Side-chain substitutions in a minibinder against adenylate kinase

The target was adenylate kinase, with the sequence: MINIVLFGKPGAGKGTQAEFLKEKYNLTHLSTGDIFRFNIKNETELGKLAKTFMDKGDLVPDAVTIKMLESEVDKNQHSKGFLFDGFPRTLAQAAALDTFLASKDQEVTATIALEADDEILVQRLLERGKTSGRVDDQDEEKIRNRYQEYNEKTAPLMSYYKNNKKFHAVNGIGTIQEITKRLSEVINNL

The starting binder had the sequence: EEEERRRREHALAFLKNLRDIFMFSGHEKYANYLEDLIEKLESGELSVDEVYEKVREFRDNLQ

Predicted structure:
């Protein structure tokens, strides 16, 4: 049983790499954004609950999104492991994930961060926009601000996993195959 | 005046909560839209009520 947490900023290719890793290692990819959309769209009991909070303009409590994630893990009990994407995002969520996995005699095996300099990622996103013809200066500032917030929010999580000897940084610059190879080397040595 | 400030602060926290769900899982289009609402609320271009209406529309259009 291999349970991986994957970190990566927008533009780092995290989704592409998650797809390759799930196929190579027979992992179930659990994307929090996809799970949230699915529950809302299909009006599951948890989706109805989340919608109730959204209708009031209230925060969707972490407990609701955690329950959505737990439901997905329970549906996939025969999986060889999980690739967690977009979760955890807080120390409280990291503790909740550890507690949930421990109740199933499991743990987070490793966390892997796709790292690249913010400036490189910004230029990649801007070059993509030039091809589409949709780049403007406000989009660049929005991208940079989001990267700053991402860095600030993930730093405590990375420290948490470093202290538990479960953190691996992987160079996120290269071809898709080069990056997949680096990620595979980390996973093969777990 | 204080109640209006509290409503705006609550609405900002609400938008950031939703934005983070999508930002951390790489849903750039949805995160960008919610960030745009945050900026418009901060600038006063949109009121709290207008933001909530736009979020309900956003919710209804999730694919």
């Amino acid at each position: 049983m291999i349970n991986i947490v994957l970190f990566g900023k927008p533009g780092a290719g995290k989704g592409t790499q998650a797809e390759f890793l799930k196929e190579k290692y027979n992992l179930t990819h659990l994307s929090t954004g996809d799970i949230f959309r699915f529950n809302i769209k299909n009006e599951t009991e948890l989706g109805k609950l989340a919608k109730t909070f959204m209708d009031k303009g209230d925060l969707v409590p972490d407990a609701v999104t955690i329950k959505m994630l737990e439901s997905e893990v329970d549906k996939n009990q025969h999986s060889k492991g999980f690739l967690f994407d977009g979760f955890p995002r807080t120390l409280a969520q990291a503790a909740a994930l550890d507690t949930f996995l421990a109740s199933k005699d499991q743990e987070v095996t490793a966390t892997i961060a796709l790292e690249a300099d913010d400036e490189i990622l910004v230029q990649r996103l801007l070059e993509r926009g030039k091809t589409s013809g949709r780049v403007d200066d406000q989009d660049e500032e929005k991208i940079r601000n989001r990267y700053q917030e991402y860095n600030e929010k993930t730093a405590p999580l990375m420290s948490y996993y470093k202290n538990n000897k479960k953190f691996h940084a992987v160079n996120g610059i290269g071809t898709i195959q080069e990056i997949t190879k680096r990620l595979s080397e980390v996973i093969n040595n777990l | 005046e204080e109640e209006e400030r509290r409503r705006r602060e609550h609405a900002l926290a609400f938008l950031k909560n939703l934005r983070d769900i999508f930002m951390f899982s790489g849903h750039e289009k949805y995160a960008n839209y919610l960030e745009d609402l945050i900026e418009k609320l901060e600038s006063g271009e949109l009121s709290v009520d207008e933001v909530y209406e736009k979020v309900r529309e956003f919710r209804d259009n999730l694919q």

All structures and binding effects described here were predicted by computation, and none was measured.

The first design changed binder Phe14 to Leu, Phe22 to Trp and Phe24 to His. Phe14 had rested on the target around Met54, Phe22 around Phe36, and Phe24 among residues including Arg89 and Tyr150. What these substitutions did to predicted binding was weaken it greatly. No reliable binding mode emerged, suggesting that at least one phenyl ring mattered, and the starting binder remained the parent sequence.

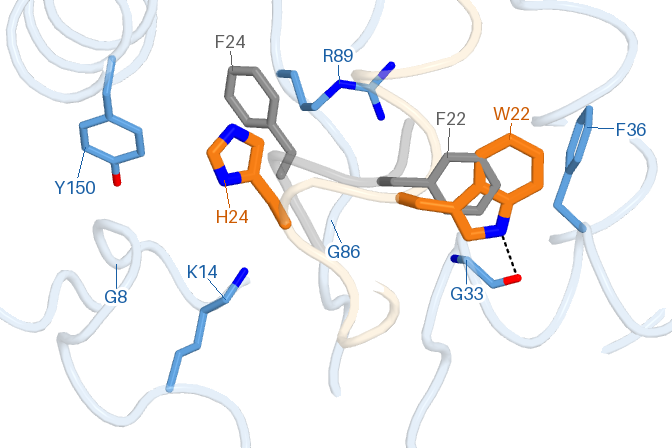
Phe24 to His and Phe22 to Trp, with old side chains gray, new ones orange and target residues, including Phe36, Arg89 and Tyr150, blue. In every panel, a dashed line is a polar contact in that particular model; the text follows the consensus of the predictions, so the two can differ.

The second design changed Asn17 to Leu, Leu18 to Phe and Ser25 to His. Asn17 and Ser25 had hydrogen-bonded to the target backbone at Val60 and Gly33, respectively, while Leu18 touched target Phe36 and Met54. This sequence was predicted to bind far more loosely. Its placement was uncertain, so lost hydrogen bonds and added bulk were only possible explanations.

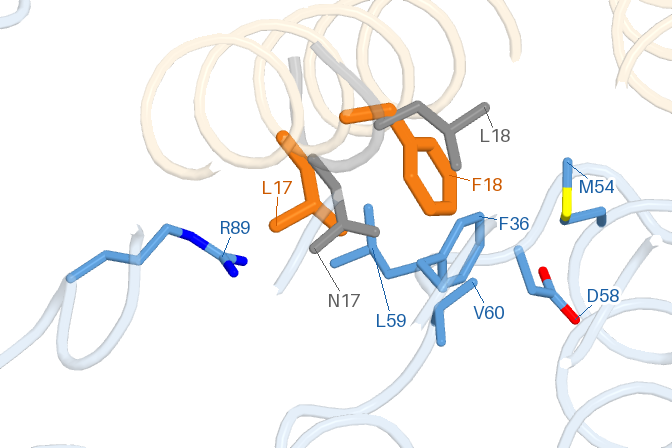
Asn17 to Leu and Leu18 to Phe, laid onto the parent's pose beside target Phe36, Met54 and Val60.

The third design changed Leu18 to Ile, beside target Phe36 and Met54, and Met23 to Phe, where methionine had touched target Arg146. The predicted interface was far better, and this became the parent sequence. Ile18 kept only the Met54 contact, while Phe23 met target Pro10, Arg146 and Tyr150. The broad ring probably covered this surface better than methionine, although neither substitution was tested alone.

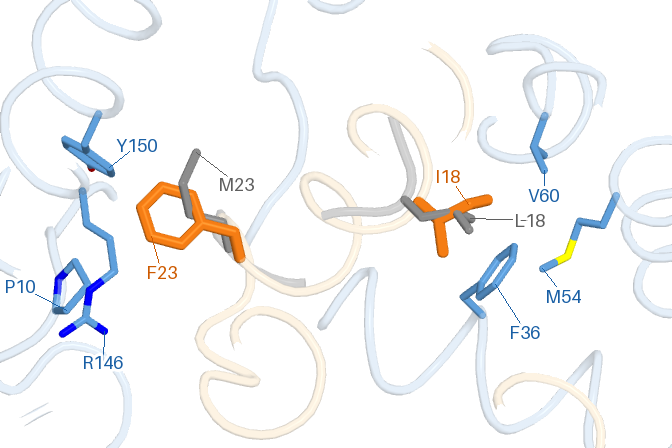
Met23 to Phe and Leu18 to Ile, with target Pro10, Met54, Arg146 and Tyr150.

Next came Phe14 to Tyr, Phe23 to Lys and Arg59 to Thr. Phe14 had lain against target Met54, Phe23 against Pro10, Arg146 and Tyr150, and Arg59 had formed a salt bridge with target Asp55. This variant bound much worse than the parent sequence in the prediction. Tyr14 added a hydrogen bond to the Met54 backbone and Lys23 paired with target Glu149, but these gains apparently could not repay the loss of the Phe23 packing and the Asp55 bridge.

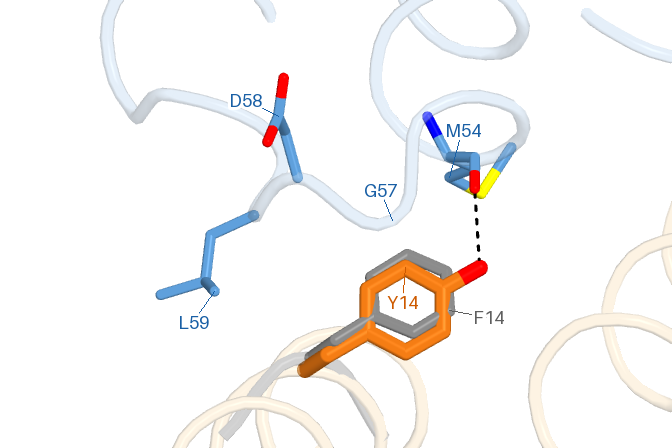
Phe14 to Tyr, with target Met54, Gly57, Asp58 and Leu59.

The fifth design changed Asp20 to Glu, Phe22 to Trp and His27 to Tyr. Asp20 had paired with target Lys153, Phe22 had covered target Gly33, Phe36 and Arg37, and His27 had hydrogen-bonded to target Asp34. The binder bearing them was predicted to engage far less tightly. Those contacts survived, and Glu20 added a salt bridge to target Arg89, but binder Ile21 and Tyr30 lost packing. The larger side chains may have displaced their neighbours.

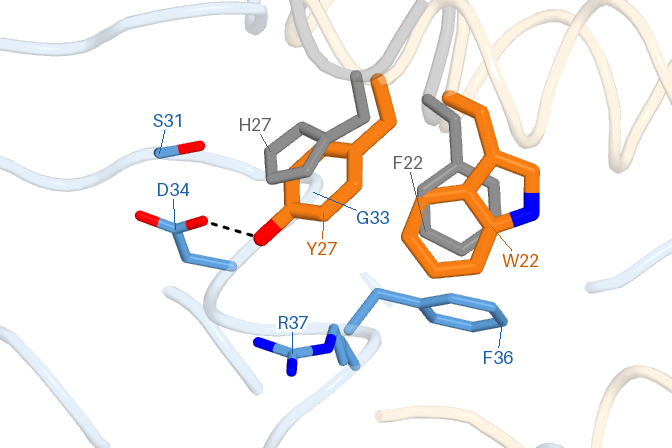
His27 to Tyr and Phe22 to Trp, with target Gly33, Asp34, Phe36 and Arg37.

Near the binder's C-terminus, the sixth design changed Arg59 to Tyr, Leu62 to Trp and Gln63 to Asp. Arg59 had bridged to target Asp55, while the other two contacted target Arg37. The computed effect on engagement was a large reduction. Tyr59 replaced the bridge with a hydrogen bond and Trp62 reached target Phe36, but binder Asn17, Ile18 and Phe22 each lost a contact. Bulk here perhaps unsettled the first helix.

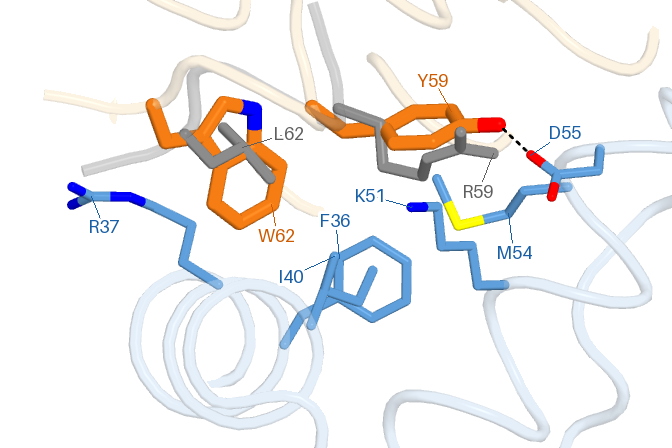
Arg59 to Tyr and Leu62 to Trp, with target Phe36, Arg37, Met54 and Asp55.

The seventh design changed Asn17 to Ile and Asp60 to Arg. Asn17 had bonded to the backbone of target Val60, whereas binder Asp60 only grazed target Lys51. These substitutions sharply weakened predicted binding, leaving no dependable model of the complex. Like the earlier leucine, isoleucine lacks a hydrogen-bonding side chain, which may have contributed to both results.

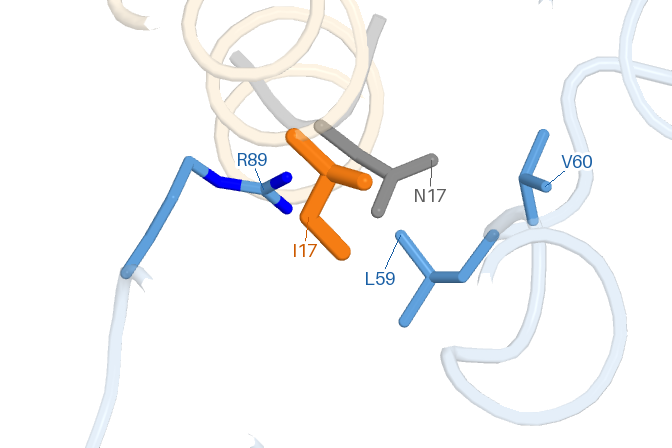
Asn17 to Ile, with target Leu59, Val60 and Arg89.

The eighth design changed Ile21 to Phe, Tyr30 to Glu and Glu39 to Asp. Ile21 had touched target Thr32 and Phe36, Tyr30 had leaned on target Arg37, and Glu39 had paired with target Lys142. The sequence containing them was predicted to bind more tightly and became the parent sequence. Phe21 reached target Val60 and Thr65, and its backbone hydrogen-bonded to target Thr32 and Gly33. Glu30 formed a salt bridge with Arg37, and Asp39 kept the one to Lys142. Fuller packing and the new charge pair plausibly shared the credit.

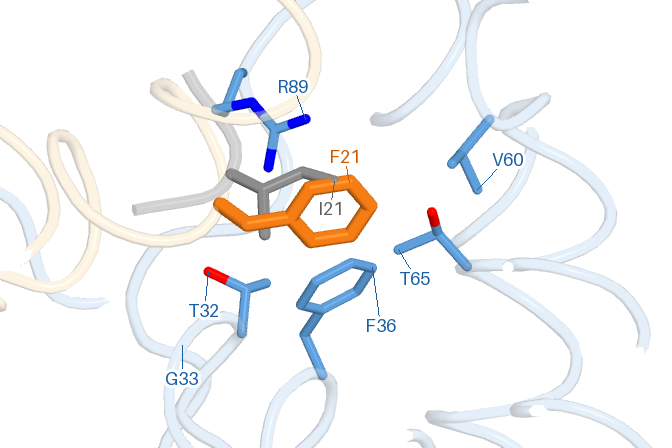
Ile21 to Phe, with target Thr32, Gly33, Phe36, Val60 and Thr65.

Then came His10 to Arg, Asp20 to Trp and Phe22 to Met. On the target, His10 had bonded to the Gly57 backbone, Asp20 had paired with Lys153, and Phe22 had covered Gly33 and Phe36. The interface was expected to be far worse than that of the parent sequence. Trp20 packed broadly but gave up the salt bridge, Arg10 hardly reached the target, and Met22 found no lasting contact. The added surface seemingly could not replace these specific interactions.

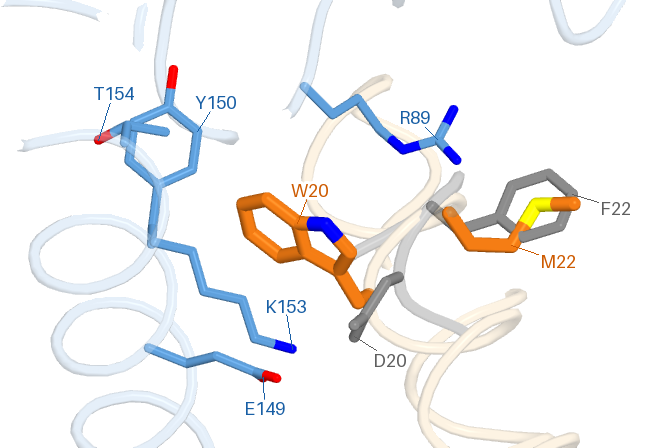
Asp20 to Trp and Phe22 to Met, with the old binder laid onto the new pose near target Arg89, Tyr150 and Lys153.

The tenth design changed Ile18 to Arg and Asp60 to Leu. Ile18 had rested on target Met54, and Asp60 had brushed target Lys51. This variant was predicted to bind much worse and could not be placed reliably. A long, charged side chain probably suited the nonpolar surroundings of position 18 poorly, although removing Asp60 may also have mattered.

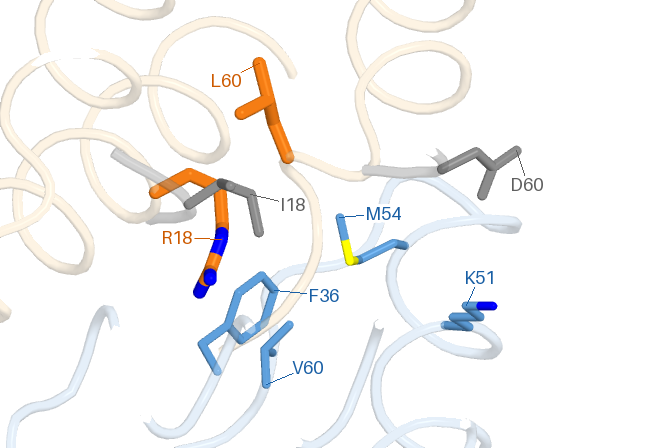
Ile18 to Arg and Asp60 to Leu, laid onto the parent's pose beside target Phe36, Lys51 and Met54.

The eleventh design changed Glu30 to Gln, Arg59 to Met and Leu62 to Phe. Glu30 and Arg59 had paired with target Arg37 and Asp55, and Leu62 had nestled against target Phe36, Arg37 and Ile40. The resulting binder was expected to engage far less tightly. No convincing arrangement was found, but removing the charges behind both salt bridges was a plausible cause.

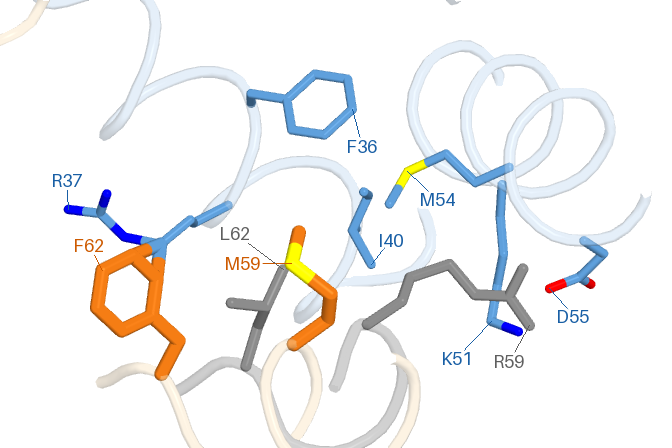
Arg59 to Met and Leu62 to Phe, with target Phe36, Arg37, Ile40 and Asp55.

The twelfth design changed Phe23 to Gly, Phe24 to Asp and Gln63 to Ile. Both rings had packed around target Tyr150, and the Gln63 backbone had bonded to target Lys41. Modelled engagement was greatly reduced. Gly23 made no stable contact, and Asp24 paired with target Lys153 but no longer touched target Gly86, Tyr150 or Thr154. As with Lys23 earlier, a salt bridge seemed a poor exchange for aromatic packing.

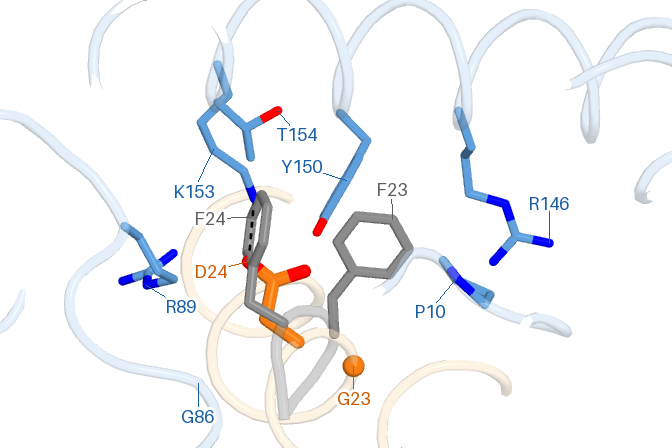
Phe24 to Asp and Phe23 to Gly, with target Pro10, Arg89, Tyr150 and Lys153.

The thirteenth design changed Ser25 to Pro, Glu35 to Phe and Arg56 to Ile. Ser25 had contacted target Gly33 and Asp85, Glu35 had lain on target Arg146, and Arg56 had scarcely reached target Asp55. Together the substitutions strengthened predicted binding, giving a new parent sequence. Pro25 gave up the Gly33 hydrogen bond and fitted against target Asp85 and Gly86, Phe35 stayed on Arg146, and Ile56 met target Met54. Added nonpolar contact and a stiffer binder loop may both have helped.

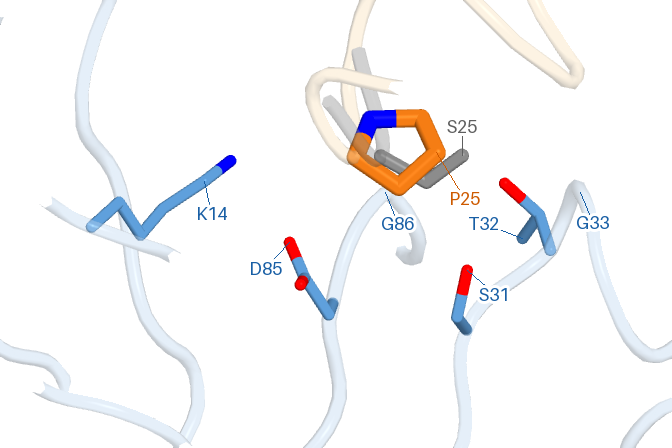
Ser25 to Pro, with target Gly33, Asp85 and Gly86.

The fourteenth design changed Phe24 to Tyr and His27 to Gln. Phe24 had sat against target Gly86, Arg89 and Tyr150, and His27 had hydrogen-bonded to target Ser31. This sequence was predicted to bind about as tightly as the parent sequence, which was retained. Tyr24 preserved most of the ring's contacts, and Gln27 bonded to target Ser31, Asp34 and Arg37. Those bonds perhaps offset the loss of the Gly86 contact and of binder Asp20's salt bridge.

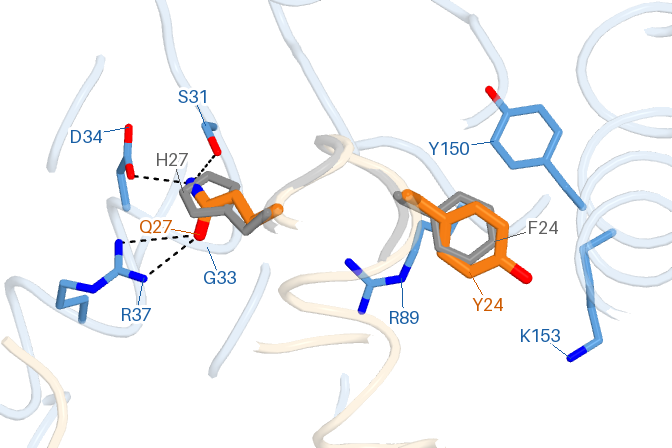
Phe24 to Tyr and His27 to Gln, with target Ser31, Asp34, Arg89 and Tyr150.

The fifteenth design repeated Phe24 to Tyr and His27 to Gln and added Arg59 to Val. Besides pairing with target Asp55, Arg59 had stretched along target Ile40, Lys51 and Met54. The predicted interface was far worse than that of the parent sequence, with no trustworthy geometry. Since the other two substitutions had been tolerated together, the comparison implicated valine, presumably because it lacked arginine's reach and charge.

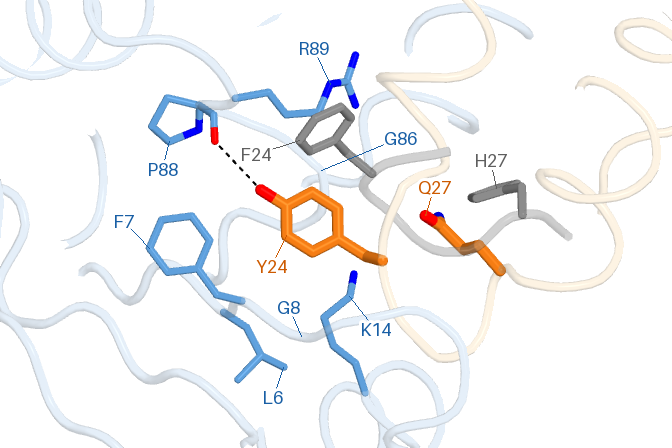
Phe24 to Tyr and His27 to Gln, with target Phe7, Lys14, Gly86 and Arg89.

The sixteenth design combined His27 to Gln with Asp36 to Ser. His27 had contacted target Ser31, Gly33 and Asp34, while binder Asp36 had no consistent target partner. This variant was predicted to bind about the same and was not carried forward. Gln27 touched Gly33 and hydrogen-bonded to Asp34 rather than Ser31, apparently an even trade, and Ser36 likewise found no partner.

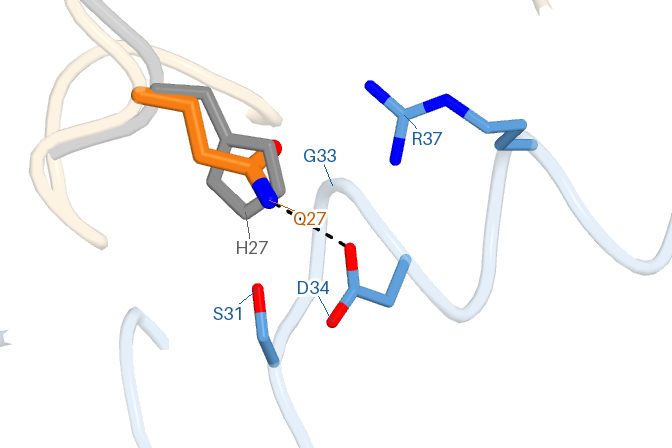
His27 to Gln, with target Ser31, Gly33, Asp34 and Arg37.

The best design overall was therefore the thirteenth, predicted to bind far better than the start. It carried Leu18 to Ile, Ile21 to Phe, Met23 to Phe, Ser25 to Pro, Tyr30 to Glu, Glu35 to Phe, Glu39 to Asp and Arg56 to Ile.

Its sequence was: EEEERRRREHALAFLKNIRDFFFFPGHEKEANYLFDLIDKLESGELSVDEVYEKVIEFRDNLQ

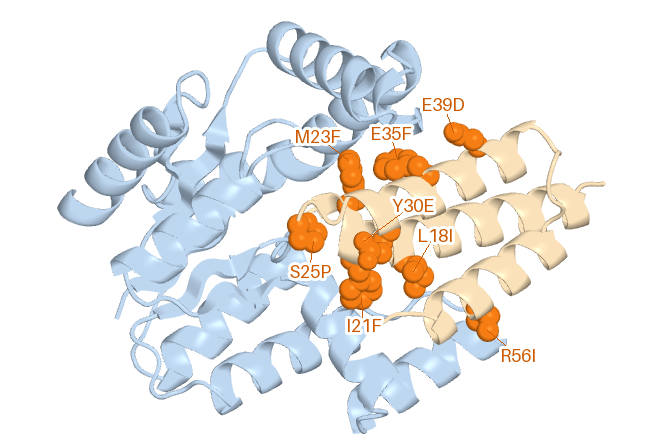
The final complex, with the target pale blue, the binder pale orange and side chains differing from the start as orange spheres.

The predictions favored an aromatic cluster on the binder's first helix: Phe21 and Phe22 around target Phe36, and Phe23 and Phe24 around target Tyr150. They also favored nonpolar Phe14, Ile18 and Ile56 against target Met54, and proline at loop position 25. Polar anchors surrounded this core, with Asn17 bonding to the target backbone and Asp20, Glu30 and Arg59 pairing with target Lys153, Arg37 and Asp55, respectively. Tyrosine at binder position 24 and glutamine at 27 were tolerated. Although most substitutions were judged only in groups, the predictions argued against removing the central rings, enlarging residues 20, 22 or 62, placing charge or bulk at 18, making 17 nonpolar, or replacing Arg59.